Biochemist: How does an antibody hold a surface where arginines and lysines lie beside exposed hydrophobic side chains? Covering the oily parts is favorable, but pulling charges out of water has a cost. That is the problem at this site on the Jg15713 protein from Ditrysia.

The target sequence, possibly a single domain, is: MESDAVETKQVADLAAISVQSRLLPFWRQVPRAWFVQFEAVVDPLKTSDDQKFRYVLQKLEPSDLQHVTDLLYDTPATDKYATIKRRPIKGGV

The starting antibody Fv is: VH: EVQLQESGAELMKPGASVKISCKATGYTYKGDIAEWIKQRPGHSLEWIGEIFPYLGVAYYNEKVKGKVTFTADASSNTAYMQLSSLTSEDSAVYYCAREIGDSVYWGQGTTLTVSS VL: DIELTQSPATLSVTPGDSVSLSCRASQSVYSRLHWYQQKSHESPRLLIKYATTLESGIPSRFSGSGSGTDFTLSINSVETEDFGVYFCQQFDRYPFTFGGGTKLDIK

Co-folded model of the target and the binder:
Amino acid sequence: MESDAVETKQVADLAAISVQSRLLPFWRQVPRAWFVQFEAVVDPLKTSDDQKFRYVLQKLEPSDLQHVTDLLYDTPATDKYATIKRRPIKGGV
Amino acid sequence: EVQLQESGAELMKPGASVKISCKATGYTYKGDIAEWIKQRPGHSLEWIGEIFPYLGVAYYNEKVKGKVTFTADASSNTAYMQLSSLTSEDSAVYYCAREIGDSVYWGQGTTLTVSS
Amino acid sequence: DIELTQSPATLSVTPGDSVSLSCRASQSVYSRLHWYQQKSHESPRLLIKYATTLESGIPSRFSGSGSGTDFTLSINSVETEDFGVYFCQQFDRYPFTFGGGTKLDIK
């Protein structure tokens, strides 16, 4: 039991690291192009809505997070990724 | 300022191929998007597809499958559209457009005439 | 494919009139819709982006409203330079599509 649980966690951790290494920081100058490359990485892997939402948040700069702060405080129960993708996220200053 | 220059008008025979260019100046953004749009006289605008020059990825309207090929030269900031096996249905003005940020800039259009 | 239906097809007005142009999508495109103006023998020009945001350099007499499936372009006090054809375009899903256009003519 403990050995199987540890092995399962290690496999999941390696998979997550592999995906994160293939993802680029958010492109505030061309958001739509960024989502194209993001989906080319995550969609073949059947990545869940929740996990895609978390990946997007991890790639945003603090200045870009201002456009999605409501999603941080009151996260929708469903369609999290579709919601954040459709937000107009533009470079600030 | 952003400026888009397309190649000049073309008069072609059925069955030929043509390559239309779209050179952009006045900006240096990685990941800008080149769009291609067709407009026949008296008709609305038809989206042909787009290329992401930095990524080297292209998406095509299914209606142009096998007809159109997009390429790009990032060093010259030029996008290209090749149309093959031309027919009279291909006679139109072809626009390139560049999506930069949340704005879209348009070239002057390339008139293609295909006649027997 | 998402069909965009524009109405009316033609609208004849006198300079100074205020007008509204309709664009209806067959499925929700959220706010991922642009409005363009095309004058005779010219390339399209971006007027309104993301349904409601005025493009830089476009006169404030233009405005956009709506979301989902129903969108409106409004022109307050039409000027002679505003005559031409207006197109809506959705960019929510491939293939991107344009409406059939509304021609704004002088009466």

Structural biologist: Every structure and effect on binding here comes from computation, not experiment. Numbering is sequential along each chain, without an antibody scheme. Initially, heavy-chain E35, E50 and E99 form salt bridges with target R32, while the light chain meets target R86 and P88.

Biochemist: Heavy-chain I33 contacts target V30, R32 and A33, heavy-chain V57 has no steady partner, and heavy-chain D102 pairs with target K90. Does combining I33L, V57M and D102N strengthen or weaken the complex?

Structural biologist: Neither, in the prediction, so the starting design remains the current lead. L33 keeps only target V30, M57 reaches target V36, and N102 trades the salt bridge for a hydrogen bond to the target's I89 backbone. Gains and losses may cancel.

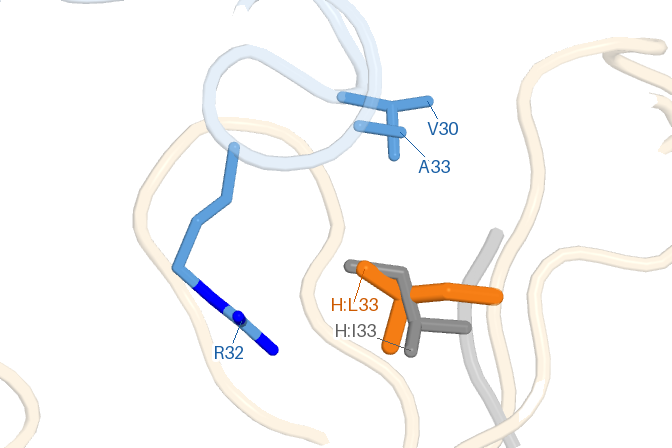
Heavy-chain I33L near target V30, R32 and A33, with the old side chain gray, the new one orange and target residues blue. In every panel, a dashed line is a polar contact in that particular model; a bond that most other predictions lack is treated as absent in the text.

Biochemist: How is binding affected by heavy-chain Y59T with light-chain D92N and Y94N? Both tyrosines graze target V36, Y94 also brushes target R32, and D92 forms a salt bridge with target R86.

Structural biologist: Very negatively, by prediction. No reliable pose emerges. Losing the charge opposite R86 is a plausible cause, but either tyrosine could matter too.

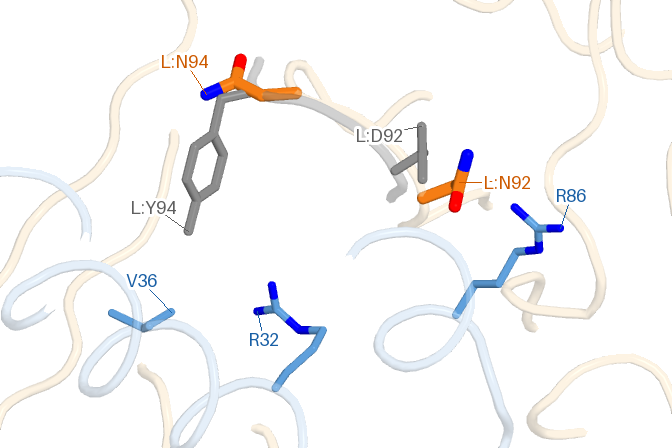
Light-chain D92N and Y94N with target R32, V36 and R86.

Biochemist: Light-chain R32 lies against target R86, positive beside positive, and heavy-chain A58 makes no lasting contact. Do light-chain R32K and heavy-chain A58T weaken or strengthen the grip?

Structural biologist: They weaken the predicted grip. Lysine keeps the positive charge, and the modelled arrangement is too uncertain to explain the loss.

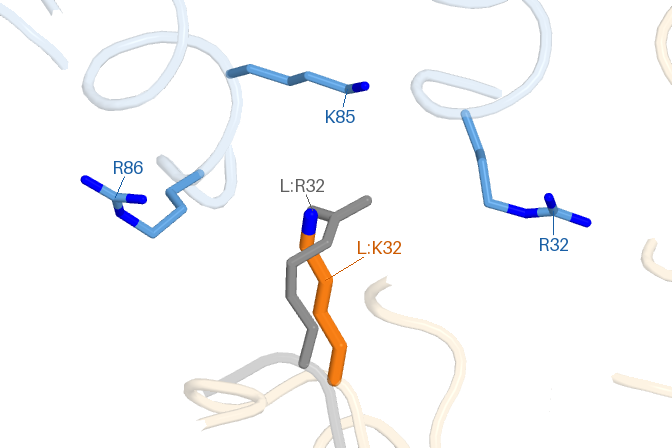
Light-chain R32K with target R32, K85 and R86.

Biochemist: Should I prioritize heavy-chain Y29H with V57M? Y29 rests on target Q29, while V57 has no stable contact.

Structural biologist: Yes, predicted binding rises, and this variant becomes the current lead. H29 meets target V30, which heavy-chain I33 releases, and M57 covers target V36 and A40. Methionine's length probably suits that hydrophobic helix face, though either mutation could supply the gain.

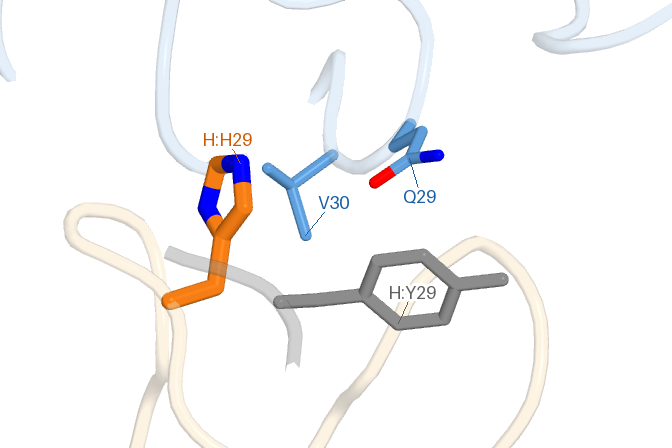
Heavy-chain Y29H beside target Q29 and V30.

Biochemist: In this lead, heavy-chain D102 only brushes target Q29. Is D102N alone likely to hurt the interaction?

Structural biologist: No, it is predicted to help, and it carries forward. N102 hydrogen-bonds to the target's R28 backbone, pairs backbone to backbone with target Q29, and rests against target K90. Heavy-chain H29 and K30 also gain target W27. Unlike aspartate, asparagine has a side chain that donates hydrogen bonds, which probably suits this loop's exposed backbone.

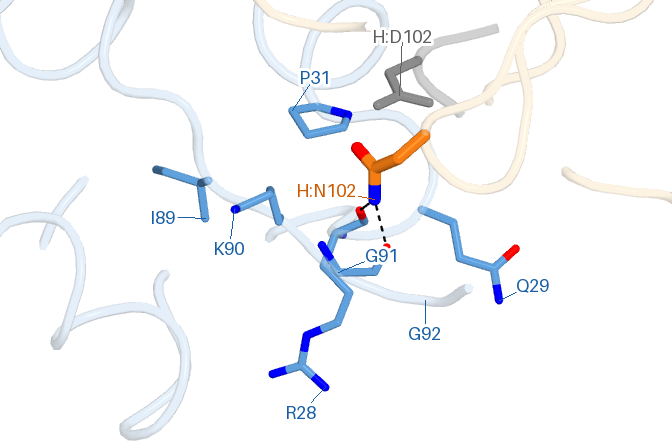
Heavy-chain D102N among target residues including R28, Q29 and K90.

Biochemist: Light-chain F96 lies against target R32. Does F96N strengthen or weaken the complex?

Structural biologist: It weakens the modelled complex. N96 hardly reaches the arginine, although light-chain F91 now contacts it. A broad aromatic ring probably supports that side chain better than a small amide.

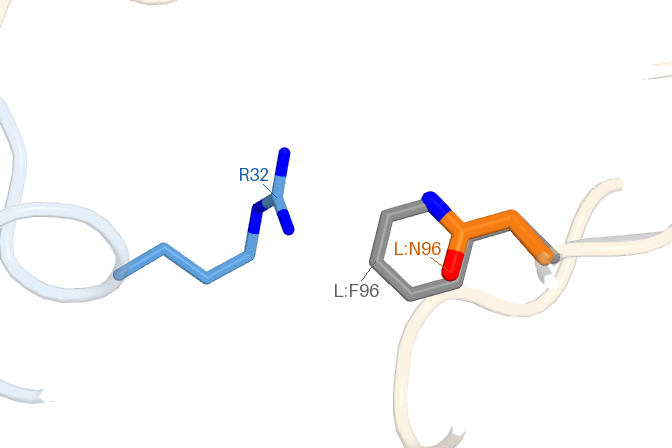
Light-chain F96N beside target R32.

Biochemist: Heavy-chain H29 now touches target W27 and Q29. How is binding affected by the reversal, H29Y?

Structural biologist: Negatively, in the prediction. Tyrosine keeps Q29, but both it and heavy-chain K30 lack the W27 contact, and heavy-chain N102 loses its backbone bond with target Q29. So histidine itself contributes, perhaps because its smaller ring lets the neighboring loops settle closer.

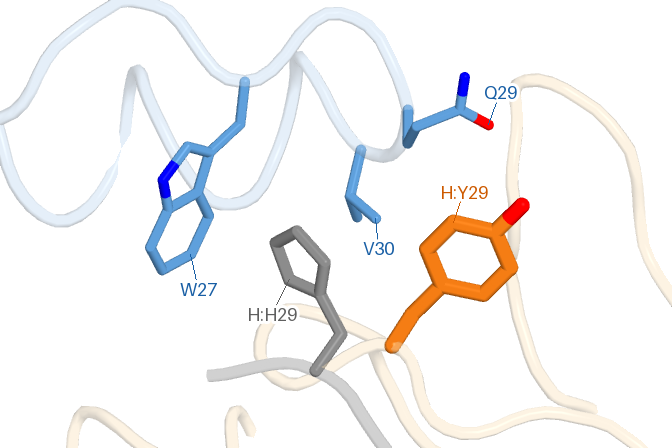
Heavy-chain H29Y with target W27, Q29 and V30.

Biochemist: Do heavy-chain I33L and L55I weaken or strengthen the grip? I33 sits against target V30, R32 and A33, and L55 against target Q37.

Structural biologist: They weaken the computed grip. L33 merely skims target R32 and A33. I55 adds target V36, but heavy-chain M57 loses it, and heavy-chain N102 loses its backbone bond with target Q29. Both swaps preserve size, so branching seems to matter at one position or both.

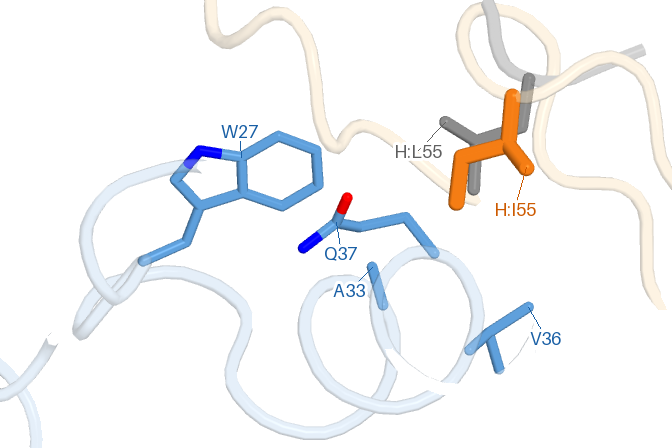
Heavy-chain L55I with target W27, A33, V36 and Q37.

Biochemist: Should I prioritize heavy-chain H29M and I33M with light-chain D92W? H29 contacts target W27 and Q29, I33 contacts target V30, R32 and A33, and D92 pairs with target R86.

Structural biologist: No, predicted binding falls sharply, leaving no trustworthy pose to inspect. Tryptophan cannot supply the salt bridge and may crowd R86, though the methionines could share the blame.

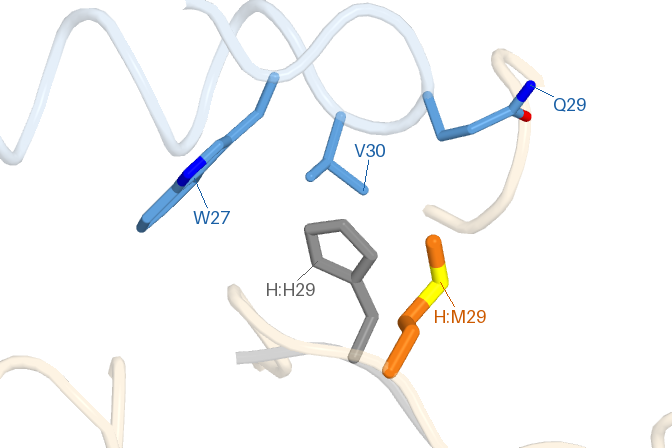
Heavy-chain H29M with target W27, Q29 and V30.

Biochemist: Are heavy-chain A58T and G101F with light-chain Y50D likely to hurt? A58 has no regular partner, G101 makes a backbone hydrogen bond with target Q29, and Y50 rests on target P88.

Structural biologist: No, they are expected to help, and all three enter the current lead. F101 keeps the backbone bond and adds packing against Q29. D50 retains P88 and gains a salt bridge with target K90. T58 still makes no steady contact, so the other two are likelier contributors, though neither is isolated.

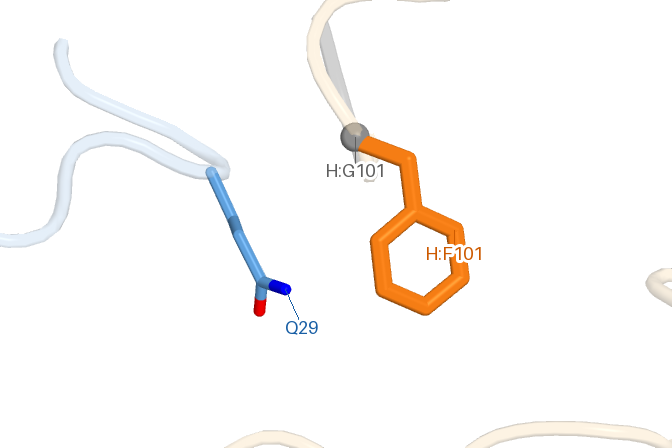
Heavy-chain G101F beside target Q29.

Biochemist: Does heavy-chain E99L with light-chain Y30S and S56K strengthen or weaken the complex? E99 forms a salt bridge with target R32, Y30 leans on target R86, and S56 has no persistent contact.

Structural biologist: It greatly weakens the predicted complex, and the new contacts cannot be placed with confidence. Stripping an acid from one target arginine and an aromatic ring from another is a likely explanation.

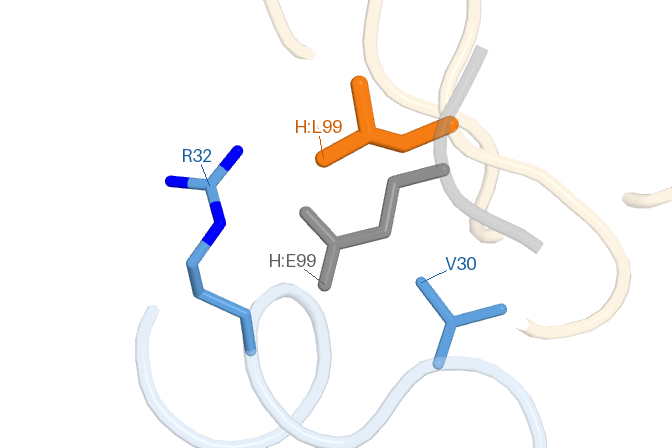
Heavy-chain E99L with target V30 and R32.

Biochemist: How is binding affected by heavy-chain N102S with light-chain D50S and D92N? N102 engages target R28, Q29 and K90, D50 meets target P88 and K90, and D92 pairs with target R86.

Structural biologist: Very negatively, according to the prediction. S102 keeps only the backbone bond with Q29, and neither S50 nor N92 holds a steady contact. The lost salt bridges to K90 and R86 probably account for much of the drop.

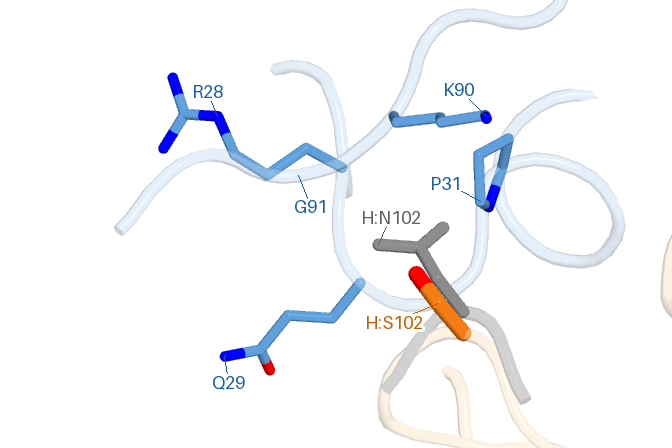
Heavy-chain N102S among target residues including R28, Q29 and K90.

Biochemist: Heavy-chain F52 covers target A33 and V36, and heavy-chain Y59 just reaches that valine. Do F52L and Y59V weaken or strengthen the grip?

Structural biologist: They weaken the modelled grip. L52 keeps both partners, V59 falls out of contact, and heavy-chain K30 loses target W27. Smaller side chains may cover the helix less completely.

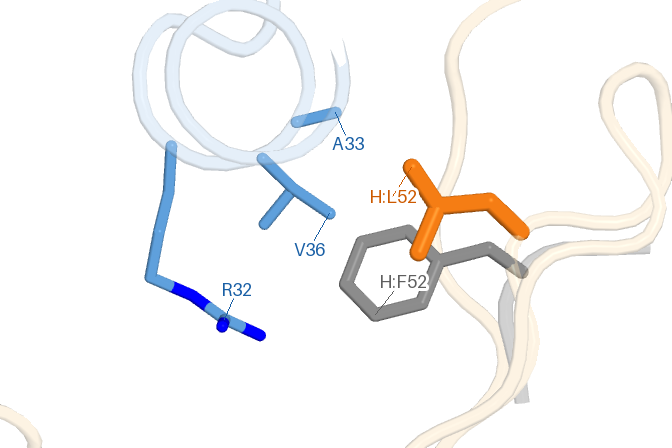
Heavy-chain F52L with target R32, A33 and V36.

Biochemist: Should I prioritize light-chain Y30Q, replacing the tyrosine that lies against target R86?

Structural biologist: No, predicted binding falls. Q30 hydrogen-bonds to R86, but light-chain R32 loses its packing there, and light-chain D50 loses target P88. The new hydrogen bond apparently cannot replace the ring's broad support.

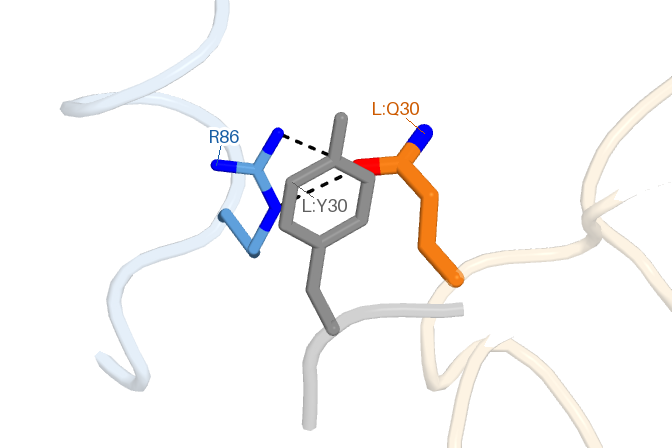
Light-chain Y30Q beside target R86.

Biochemist: Heavy-chain H29 contacts target W27, and light-chain F96 contacts target R32. Are H29L and F96D together likely to hurt?

Structural biologist: Yes, the predicted loss is large. Neither replacement makes a steady contact, and heavy-chain K30 also leaves W27. With glutamates already around it, target R32 probably benefits more from a ring than from another acid, though the histidine's loss may contribute.

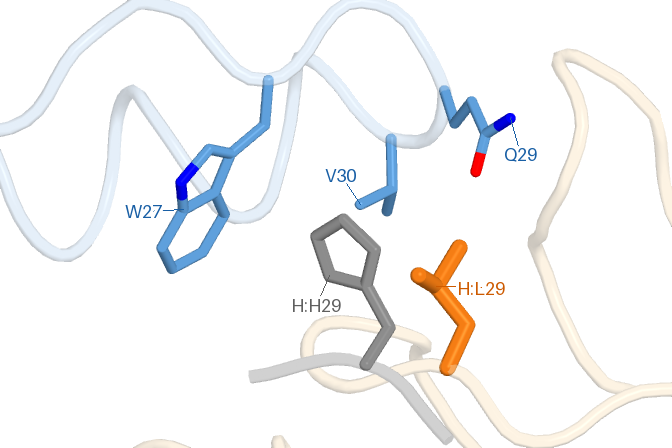
Heavy-chain H29L with target W27, Q29 and V30.

Biochemist: Does heavy-chain H29Y with light-chain D50Y strengthen or weaken the complex? H29 touches target W27, while D50 meets target P88 and K90.

Structural biologist: It weakens the computed complex. Y29 shifts to target Q29 and V30, and Y50 keeps P88 without the K90 salt bridge. H29Y is unfavorable alone in the earlier lead, so the bridge's share remains uncertain.

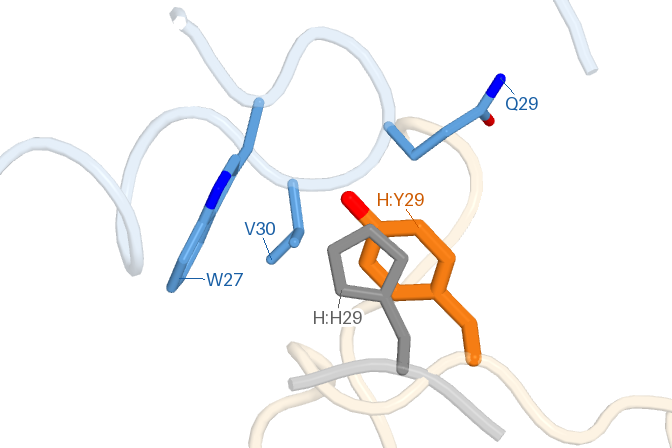
Heavy-chain H29Y near target W27, Q29 and V30.

Biochemist: Which variant is best overall?

Structural biologist: The one carrying heavy-chain Y29H, V57M, A58T, G101F and D102N with light-chain Y50D. Its predicted binding is far better than the starting design's, with moderate confidence in the modelled interface.

Its sequence is: VH: EVQLQESGAELMKPGASVKISCKATGYTHKGDIAEWIKQRPGHSLEWIGEIFPYLGMTYYNEKVKGKVTFTADASSNTAYMQLSSLTSEDSAVYYCAREIFNSVYWGQGTTLTVSS VL: DIELTQSPATLSVTPGDSVSLSCRASQSVYSRLHWYQQKSHESPRLLIKDATTLESGIPSRFSGSGSGTDFTLSINSVETEDFGVYFCQQFDRYPFTFGGGTKLDIK

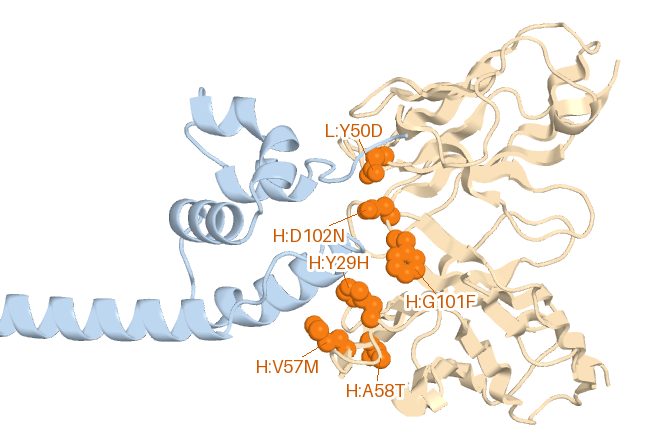
The final complex, with the target pale blue, the binder pale orange and side chains that differ from the start as orange spheres.

Biochemist: So what does this target want from a binder?

Structural biologist: The predictions favor giving target R32 and R86 both acidic and aromatic partners. The first takes heavy-chain E35, E50 and E99 plus light-chain F96, and the second takes light-chain D92 and Y30. An acid at light-chain 50, facing target K90, also appears useful, though the evidence for the acids comes from contacts and combined mutations.

Along the target loop from W27 to V30, the predictions favor histidine over tyrosine at heavy-chain 29 and asparagine over aspartate at heavy-chain 102, with heavy-chain F101 possibly adding useful packing. The target helix around A33, V36 and Q37 seems to suit the hydrophobic heavy-chain I33, F52, L55 and M57.

They argue against removing the acids that form those salt bridges, replacing the rings beside the arginines with smaller polar groups, or assuming that similar hydrophobic side chains are interchangeable.